Client: My target is a CHAD domain-containing protein: MSTSSARTPLTKFAQKRVTAAQDQLKKRMHRASKASSSDYSSYHDVRKAGKKVRYLIEFFEPVLKKKQRQSLKNLKQLQKRFGALNDVVASRDLLDAHRASLPDGVDAKAALRALKKKQIRRIKAASKLL

My starting nanobody is: QVQLVESGGGLVQAGGSLRLSCAASGYTLDDSIVGWFRQAPGKEREGVAAMEISSGSTLYADSVKGRFTISRDKGKNTVYLQMDSLKPEDTATYYCAAINDDDQSPASLHWGQGTQVTVSS

Structure prediction before any mutation:
Amino acid sequence: MSTSSARTPLTKFAQKRVTAAQDQLKKRMHRASKASSSDYSSYHDVRKAGKKVRYLIEFFEPVLKKKQRQSLKNLKQLQKRFGALNDVVASRDLLDAHRASLPDGVDAKAALRALKKKQIRRIKAASKLL
Amino acid sequence: QVQLVESGGGLVQAGGSLRLSCAASGYTLDDSIVGWFRQAPGKEREGVAAMEISSGSTLYADSVKGRFTISRDKGKNTVYLQMDSLKPEDTATYYCAAINDDDQSPASLHWGQGTQVTVSS
């Protein structure tokens, strides 16, 4: 029996929300696939969209179809690689912002160069999932 | 720190009622979907009820429709599950969870620790 327009069945609501989030993730992945390696913000958007899809699938898991649940493994891999990239970017930003406060013996220029190399490697790994 | 704390579980005779509470701290439920889930030993977790907090829209699993009612108290940042006409098959650990899927905010998902409901025949 249908409820009023203010309500939907739990399964249909869950599927609609997951599908909408998956469409947004696809759009963000497409944008990132066209971005230069210097445009980290598009990769950050993929990470955020992927996290939303993963959380929605986990939240609604008991009422989702098996097919929708099976995508969770791929989403966890995406979140891992894009998260690792974000960690390097955050480390670079933190190091750069606090350069004058570094302990004696820390070569900030060498550390930033090492983090930049790591960032390039992690962009390459993440881009393979686009 | 974000916490969701369930309370109100216990032992009840078949046909009886319980009211579960899910109180949030460190996190406003206003832009969230809040759900009640349950898991009996040896069984998969299943969804029971959900509310889209901003609209007040509610959704129920077929197994509890007409017997369970989800509601909220805006001032207490709390969501409730009123469980009436309880049956032995309703015996489970009950969990609340909140997800913020607002496009303007980072996604977040929080689970409570659970509260036991036992319905004796």

Where do they meet?

Consultant: On a mostly helical site. The target offers a hydrophobic patch including L10, F13, Y55, L56, F59 and F60, alongside charged R17, K52, E58 and E61. All three binder CDRs and some framework residues take part. Numbering is sequential along each chain, with no antibody scheme. Every structure and outcome here is a prediction, untested by experiment.

Client: What does S108F, in CDR3, do to the interaction?

Consultant: Nothing notable; it is predicted to hold. Serine and phenylalanine both merely graze target Y55, and binder D103 loses its salt bridge to target K52. The starting design remains the parent.

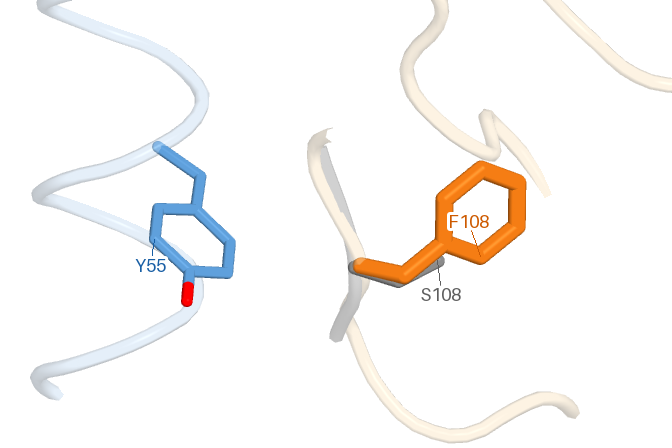
S108F beside target Y55, with the old side chain gray, the new one orange and the target blue. These views use one predicted model apiece and draw its polar contacts as dashes; some don't hold up in repeat predictions, and the text doesn't count them.

Client: Does I99W, also in CDR3, compromise binding?

Consultant: Yes, predicted binding suffers. Isoleucine rests against target Y55, L56 and F59, whereas the tryptophan variant cannot be placed reliably. Its ring system is probably too bulky, and I99 stays.

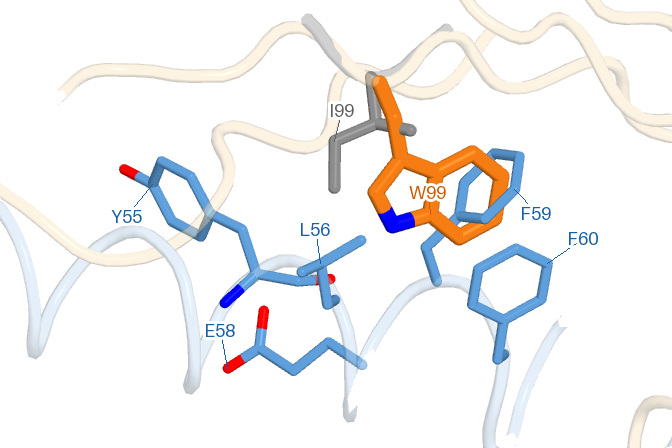
I99W laid onto the parent's pose, with target Y55, L56 and F59.

Client: Does the I99N variant lose affinity?

Consultant: Yes, a large loss is predicted, with no dependable binding geometry. Asparagine is near isoleucine in size, which suggests that a polar amide is a poor partner for those hydrophobic target residues. The parent stands.

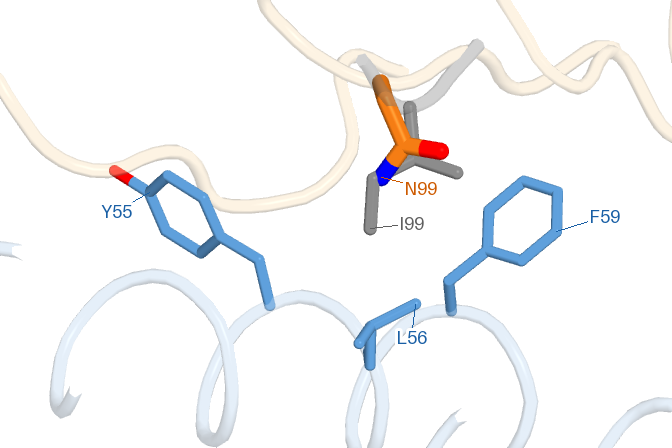
I99N overlaid on the parent's pose, with target Y55, L56 and F59.

Client: Does D101L, in CDR3, push affinity up or down?

Consultant: Neither, the predictions suggest. Aspartate makes a salt bridge with target R17 and a backbone hydrogen bond to K52. Leucine instead packs against target R17 and L56, with a backbone hydrogen bond to R17. The trade appears even and is not adopted.

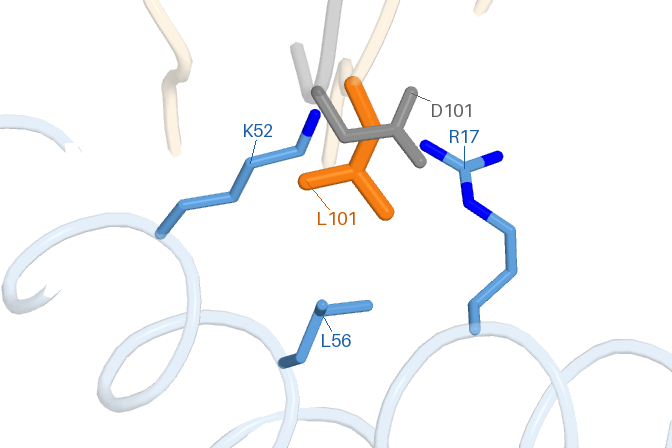
D101L with target R17, K52 and L56.

Client: Tell me what D101V does to the interaction.

Consultant: It is predicted to tighten it. Valine also gives up the salt bridge and makes a backbone hydrogen bond to target R17, but nestles against K52 and L56. Its shorter, branched shape may fit more comfortably than leucine. This variant becomes the parent.

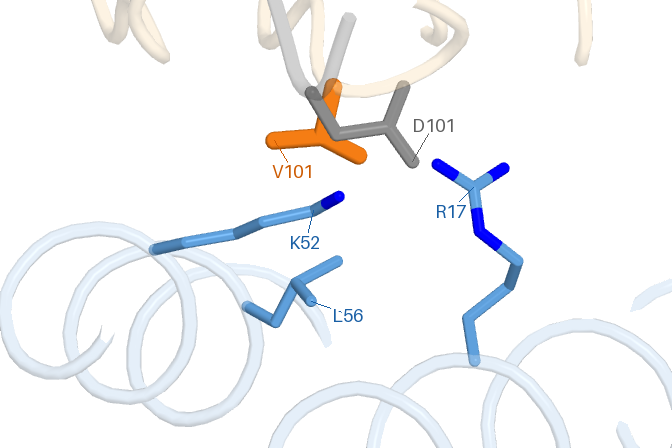
D101V with target R17, K52 and L56.

Client: Does A97P, at the base of CDR3, compromise binding relative to that parent?

Consultant: Yes, modelled binding weakens. Both residues contact target F59, but binder V101 loses its packing against target K52 and L56. Proline restricts the backbone and may displace the loop further along. A97 stays.

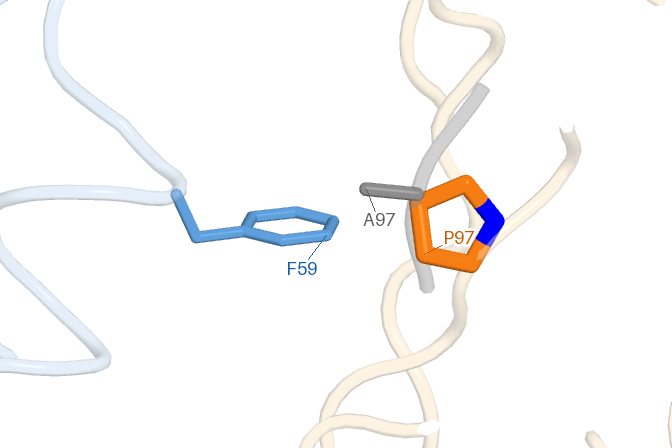
A97P beside target F59.

Client: Does the I99V variant lose affinity?

Consultant: No, it gains predicted affinity. Valine meets the same target Y55, L56 and F59, so the contacts alone don't explain the gain. Perhaps a slightly smaller hydrophobic group settles more easily. The parent now carries D101V and I99V.

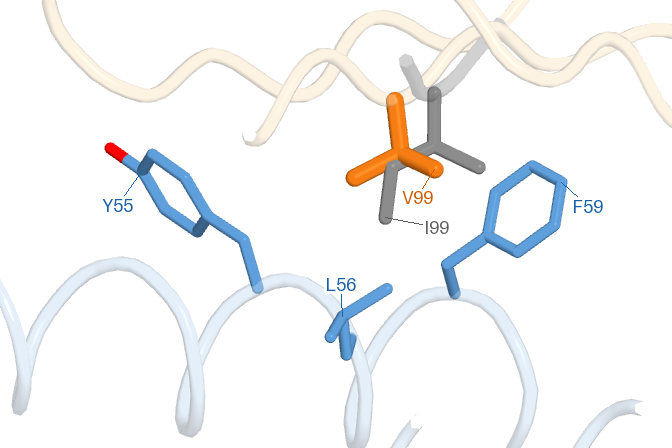
I99V with target Y55, L56 and F59.

Client: Which way does V101A move affinity?

Consultant: Neither way, as computed. Alanine keeps valine's contacts with target K52 and L56, and binder D102 adds a backbone hydrogen bond to that lysine. A smaller nonpolar residue seems sufficient, but the parent retains V101.

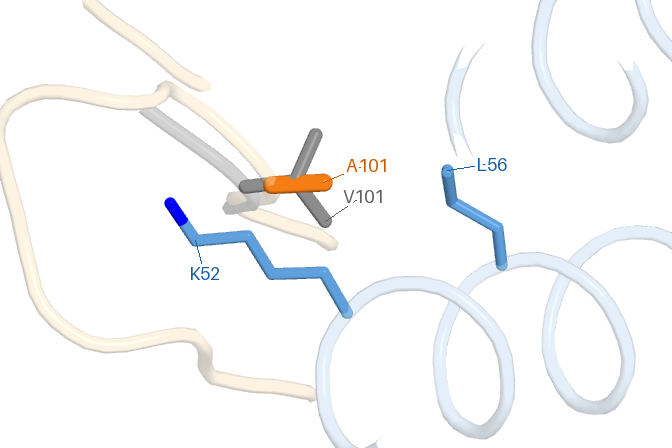
V101A with target K52 and L56.

Client: What does S57T, in CDR2, do to the interaction?

Consultant: It tightens the modelled interaction. Neither residue touches the target consistently, so the effect is presumably indirect. In the binder framework, R45 gains a salt bridge to target E61, and D62 comes against target T8. How the added methyl group would cause this is unclear. S57T joins the parent.

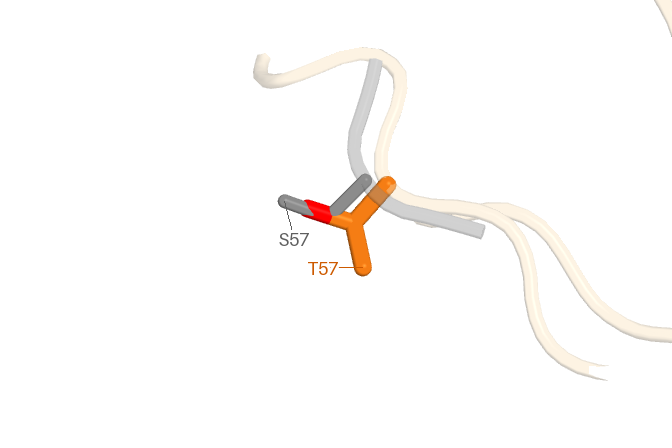
S57T, with no target residue close enough to draw.

Client: Does Q104R, in CDR3, compromise binding?

Consultant: No, it is predicted to match the parent. Neither glutamine nor arginine finds a lasting partner on the target. Binder E52 picks up a contact with target F13 to no evident benefit, and the mutation is left out.

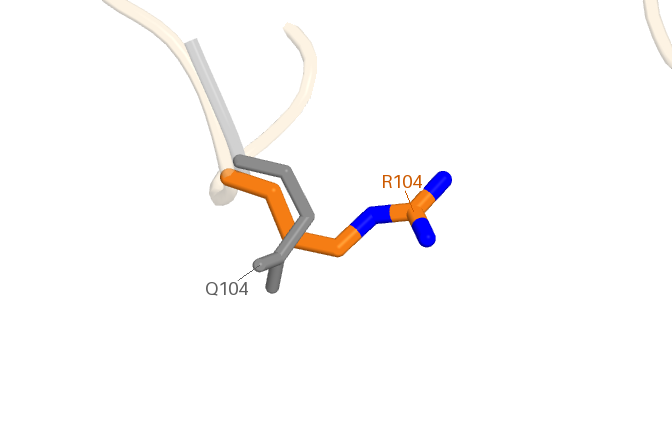
Q104R, with no target residue near enough to show.

Client: Does A98S, in the same loop, cost affinity?

Consultant: No, predicted affinity is preserved. Alanine and serine both only brush target F59, so the added hydroxyl probably has little to disturb. The parent is unchanged.

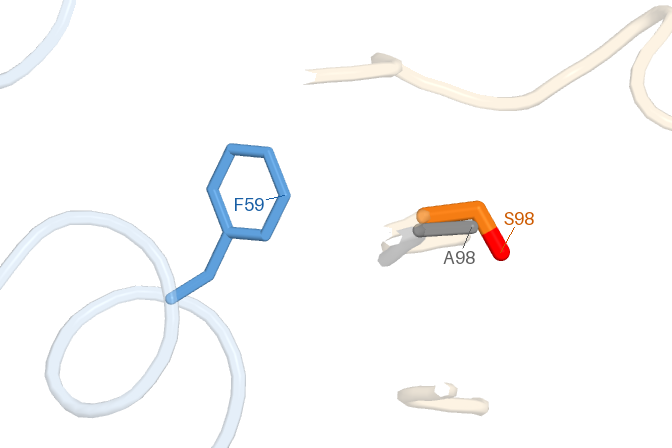
A98S beside target F59.

Client: Does L59A, in the binder's CDR2, send affinity up or down?

Consultant: Neither direction is expected. Leucine covers target P9, L10 and F13; alanine keeps the latter two and exchanges P9 for T8. Binder A50 and T57 now reach target F13, and binder Y60 forms a backbone-to-backbone hydrogen bond with target T8, which loses its contact with binder D62. These adjustments may offset the lost bulk. Leucine stays.

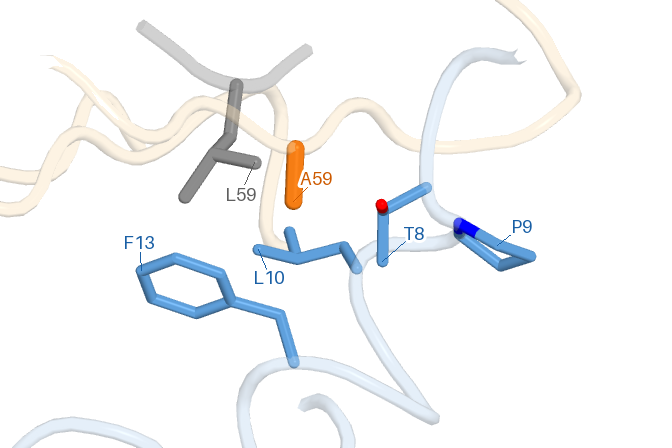
Binder L59A with target T8, P9, L10 and F13.

Client: How does L109Y, in CDR3, affect the interaction?

Consultant: It is predicted to loosen it greatly. Tyrosine contacts target Y55, E58 and F59, as leucine does. Binder D102 gains a backbone hydrogen bond to target K52, but binder R45 lets go of target E61 and P62. The larger ring may shift how the nanobody sits, and it is not kept.

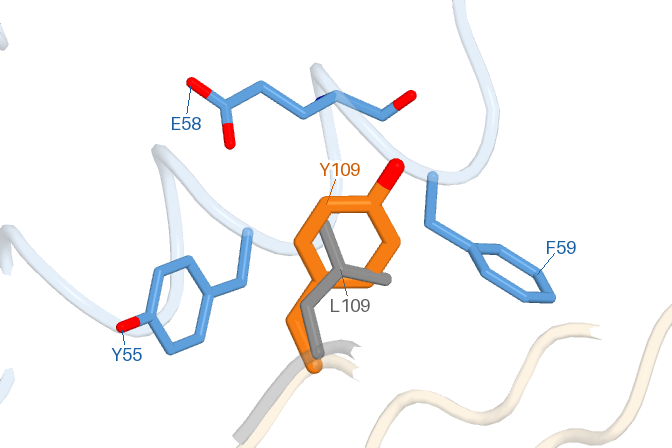
L109Y with target Y55, E58 and F59.

Client: Does L109K compromise binding?

Consultant: Yes, severely, in the predictions. Lysine keeps target Y55 and forms a salt bridge with E58, but loses F59. Binder D102 again gains its hydrogen bond, while binder V99 parts from target L56 and binder R45 loses its salt bridge. A new charge pair apparently cannot replace leucine's hydrophobic fit. L109 stays.

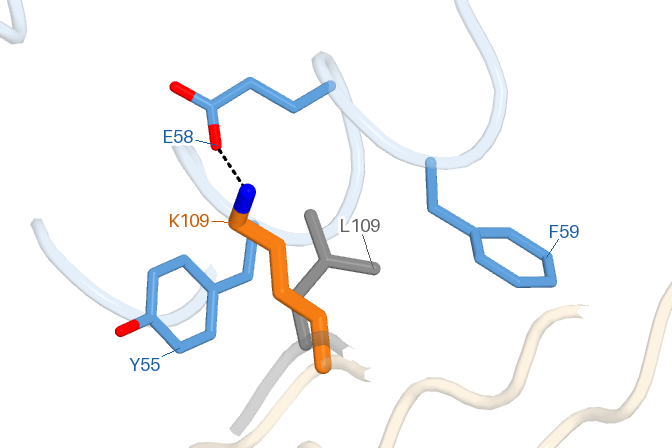
L109K with target Y55, E58 and F59.

Client: Does G35V, in CDR1, lose affinity?

Consultant: Yes, computed affinity falls sharply. Glycine scarcely reaches target F59, while valine presses against it. Although the D102 hydrogen bond appears, binder I33, R45 and L59 lose their respective contacts with target F60, E61 and P9. Glycine probably leaves room that target F59 needs, and it remains in the parent.

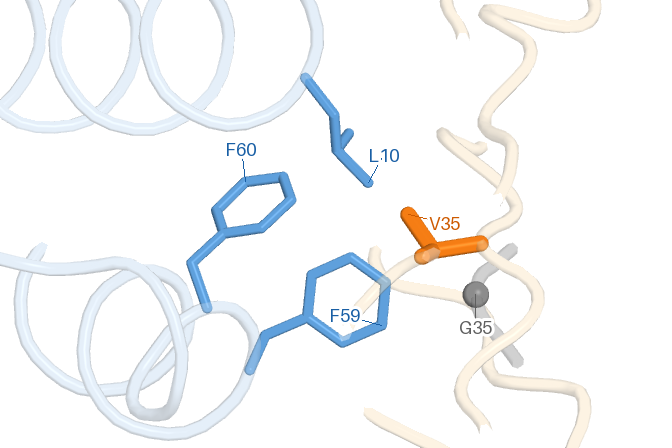
G35V with target L10, F59 and F60.

Client: Does the neighboring V34L raise or lower affinity?

Consultant: Neither, as modelled. Both side chains only skim target F59. Binder E52 gains a contact with target F13, while binder R45 loses its salt bridge to target E61. The mutation is not carried forward.

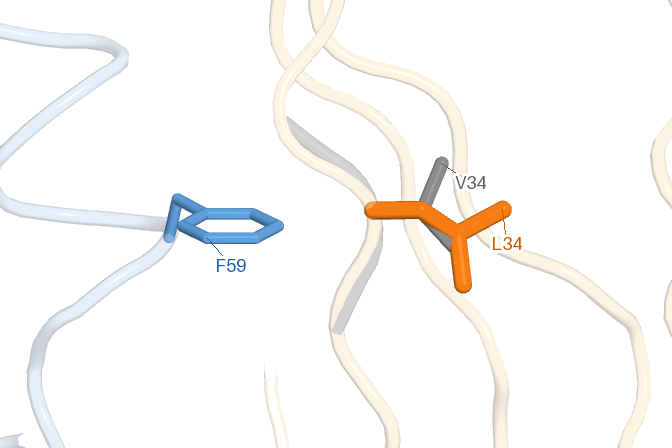
V34L beside target F59.

Client: What does V99R do to the interaction?

Consultant: It loosens it drastically in the predictions. Valine sits against target Y55, L56 and F59, but the arginine variant has no trustworthy placement. A long, charged side chain likely suits this patch in neither size nor chemistry. V99 stays.

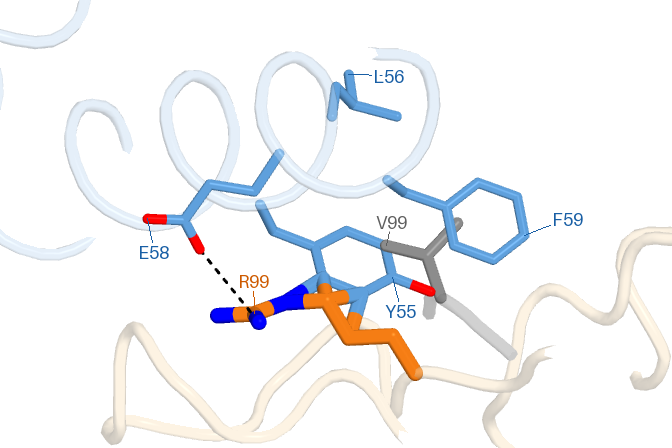
V99R laid onto the parent's pose, with target Y55, L56, E58 and F59.

Client: Does V101A compromise binding now that the parent includes S57T?

Consultant: No, predicted binding again matches. Alanine preserves the packing against target K52 and L56, though binder R45 slips from target P62 and binder D62 from target T8. Valine is retained.

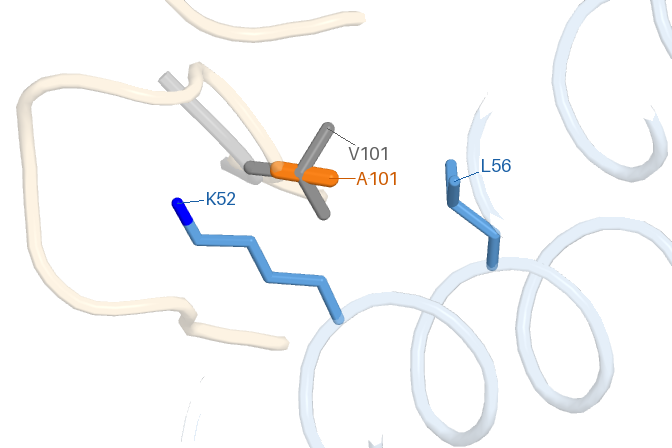
V101A in the parent carrying S57T, with target K52 and L56.

Client: Which design comes out best overall?

Consultant: The one combining S57T, I99V and D101V. It is predicted to bind far better than the start, with moderate confidence in its modelled interface. Its sequence is: QVQLVESGGGLVQAGGSLRLSCAASGYTLDDSIVGWFRQAPGKEREGVAAMEISSGTTLYADSVKGRFTISRDKGKNTVYLQMDSLKPEDTATYYCAAVNVDDQSPASLHWGQGTQVTVSS

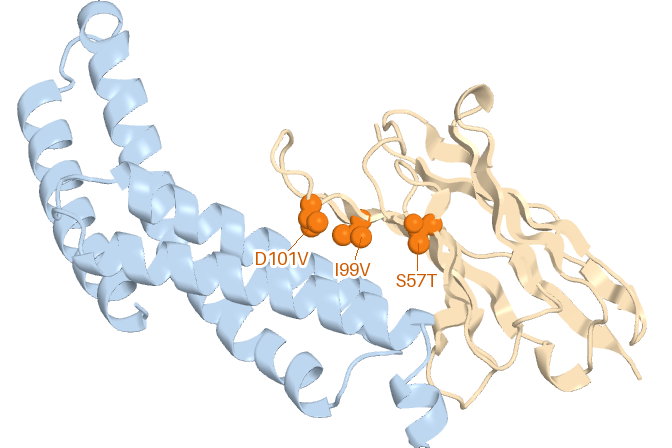
The final complex, with the target pale blue, the binder pale orange and the S57T, I99V and D101V side chains as orange spheres.

Client: So what does this target want from a binder?

Consultant: The predictions favor compact hydrophobic side chains around target Y55, L56 and F59. On the binder, that means valine at 99, leucine at 109, and valine or alanine at 101, with A97 retained and G35 leaving space. Binder I33, F37 and A107 extend the packing, though no variant probes them, and either leucine or alanine at binder 59 serves target L10 and F13.

Around that core, binder R45, E52 and D103 pair with target E61, R17 and K52, respectively. Threonine is favored at binder 57, apparently indirectly, while the mutations at 34, 98, 104 and 108 make little difference. The predictions argue against bulky, polar or charged residues at 99, tyrosine or lysine at 109, proline at 97, and filling the space at 35 with valine.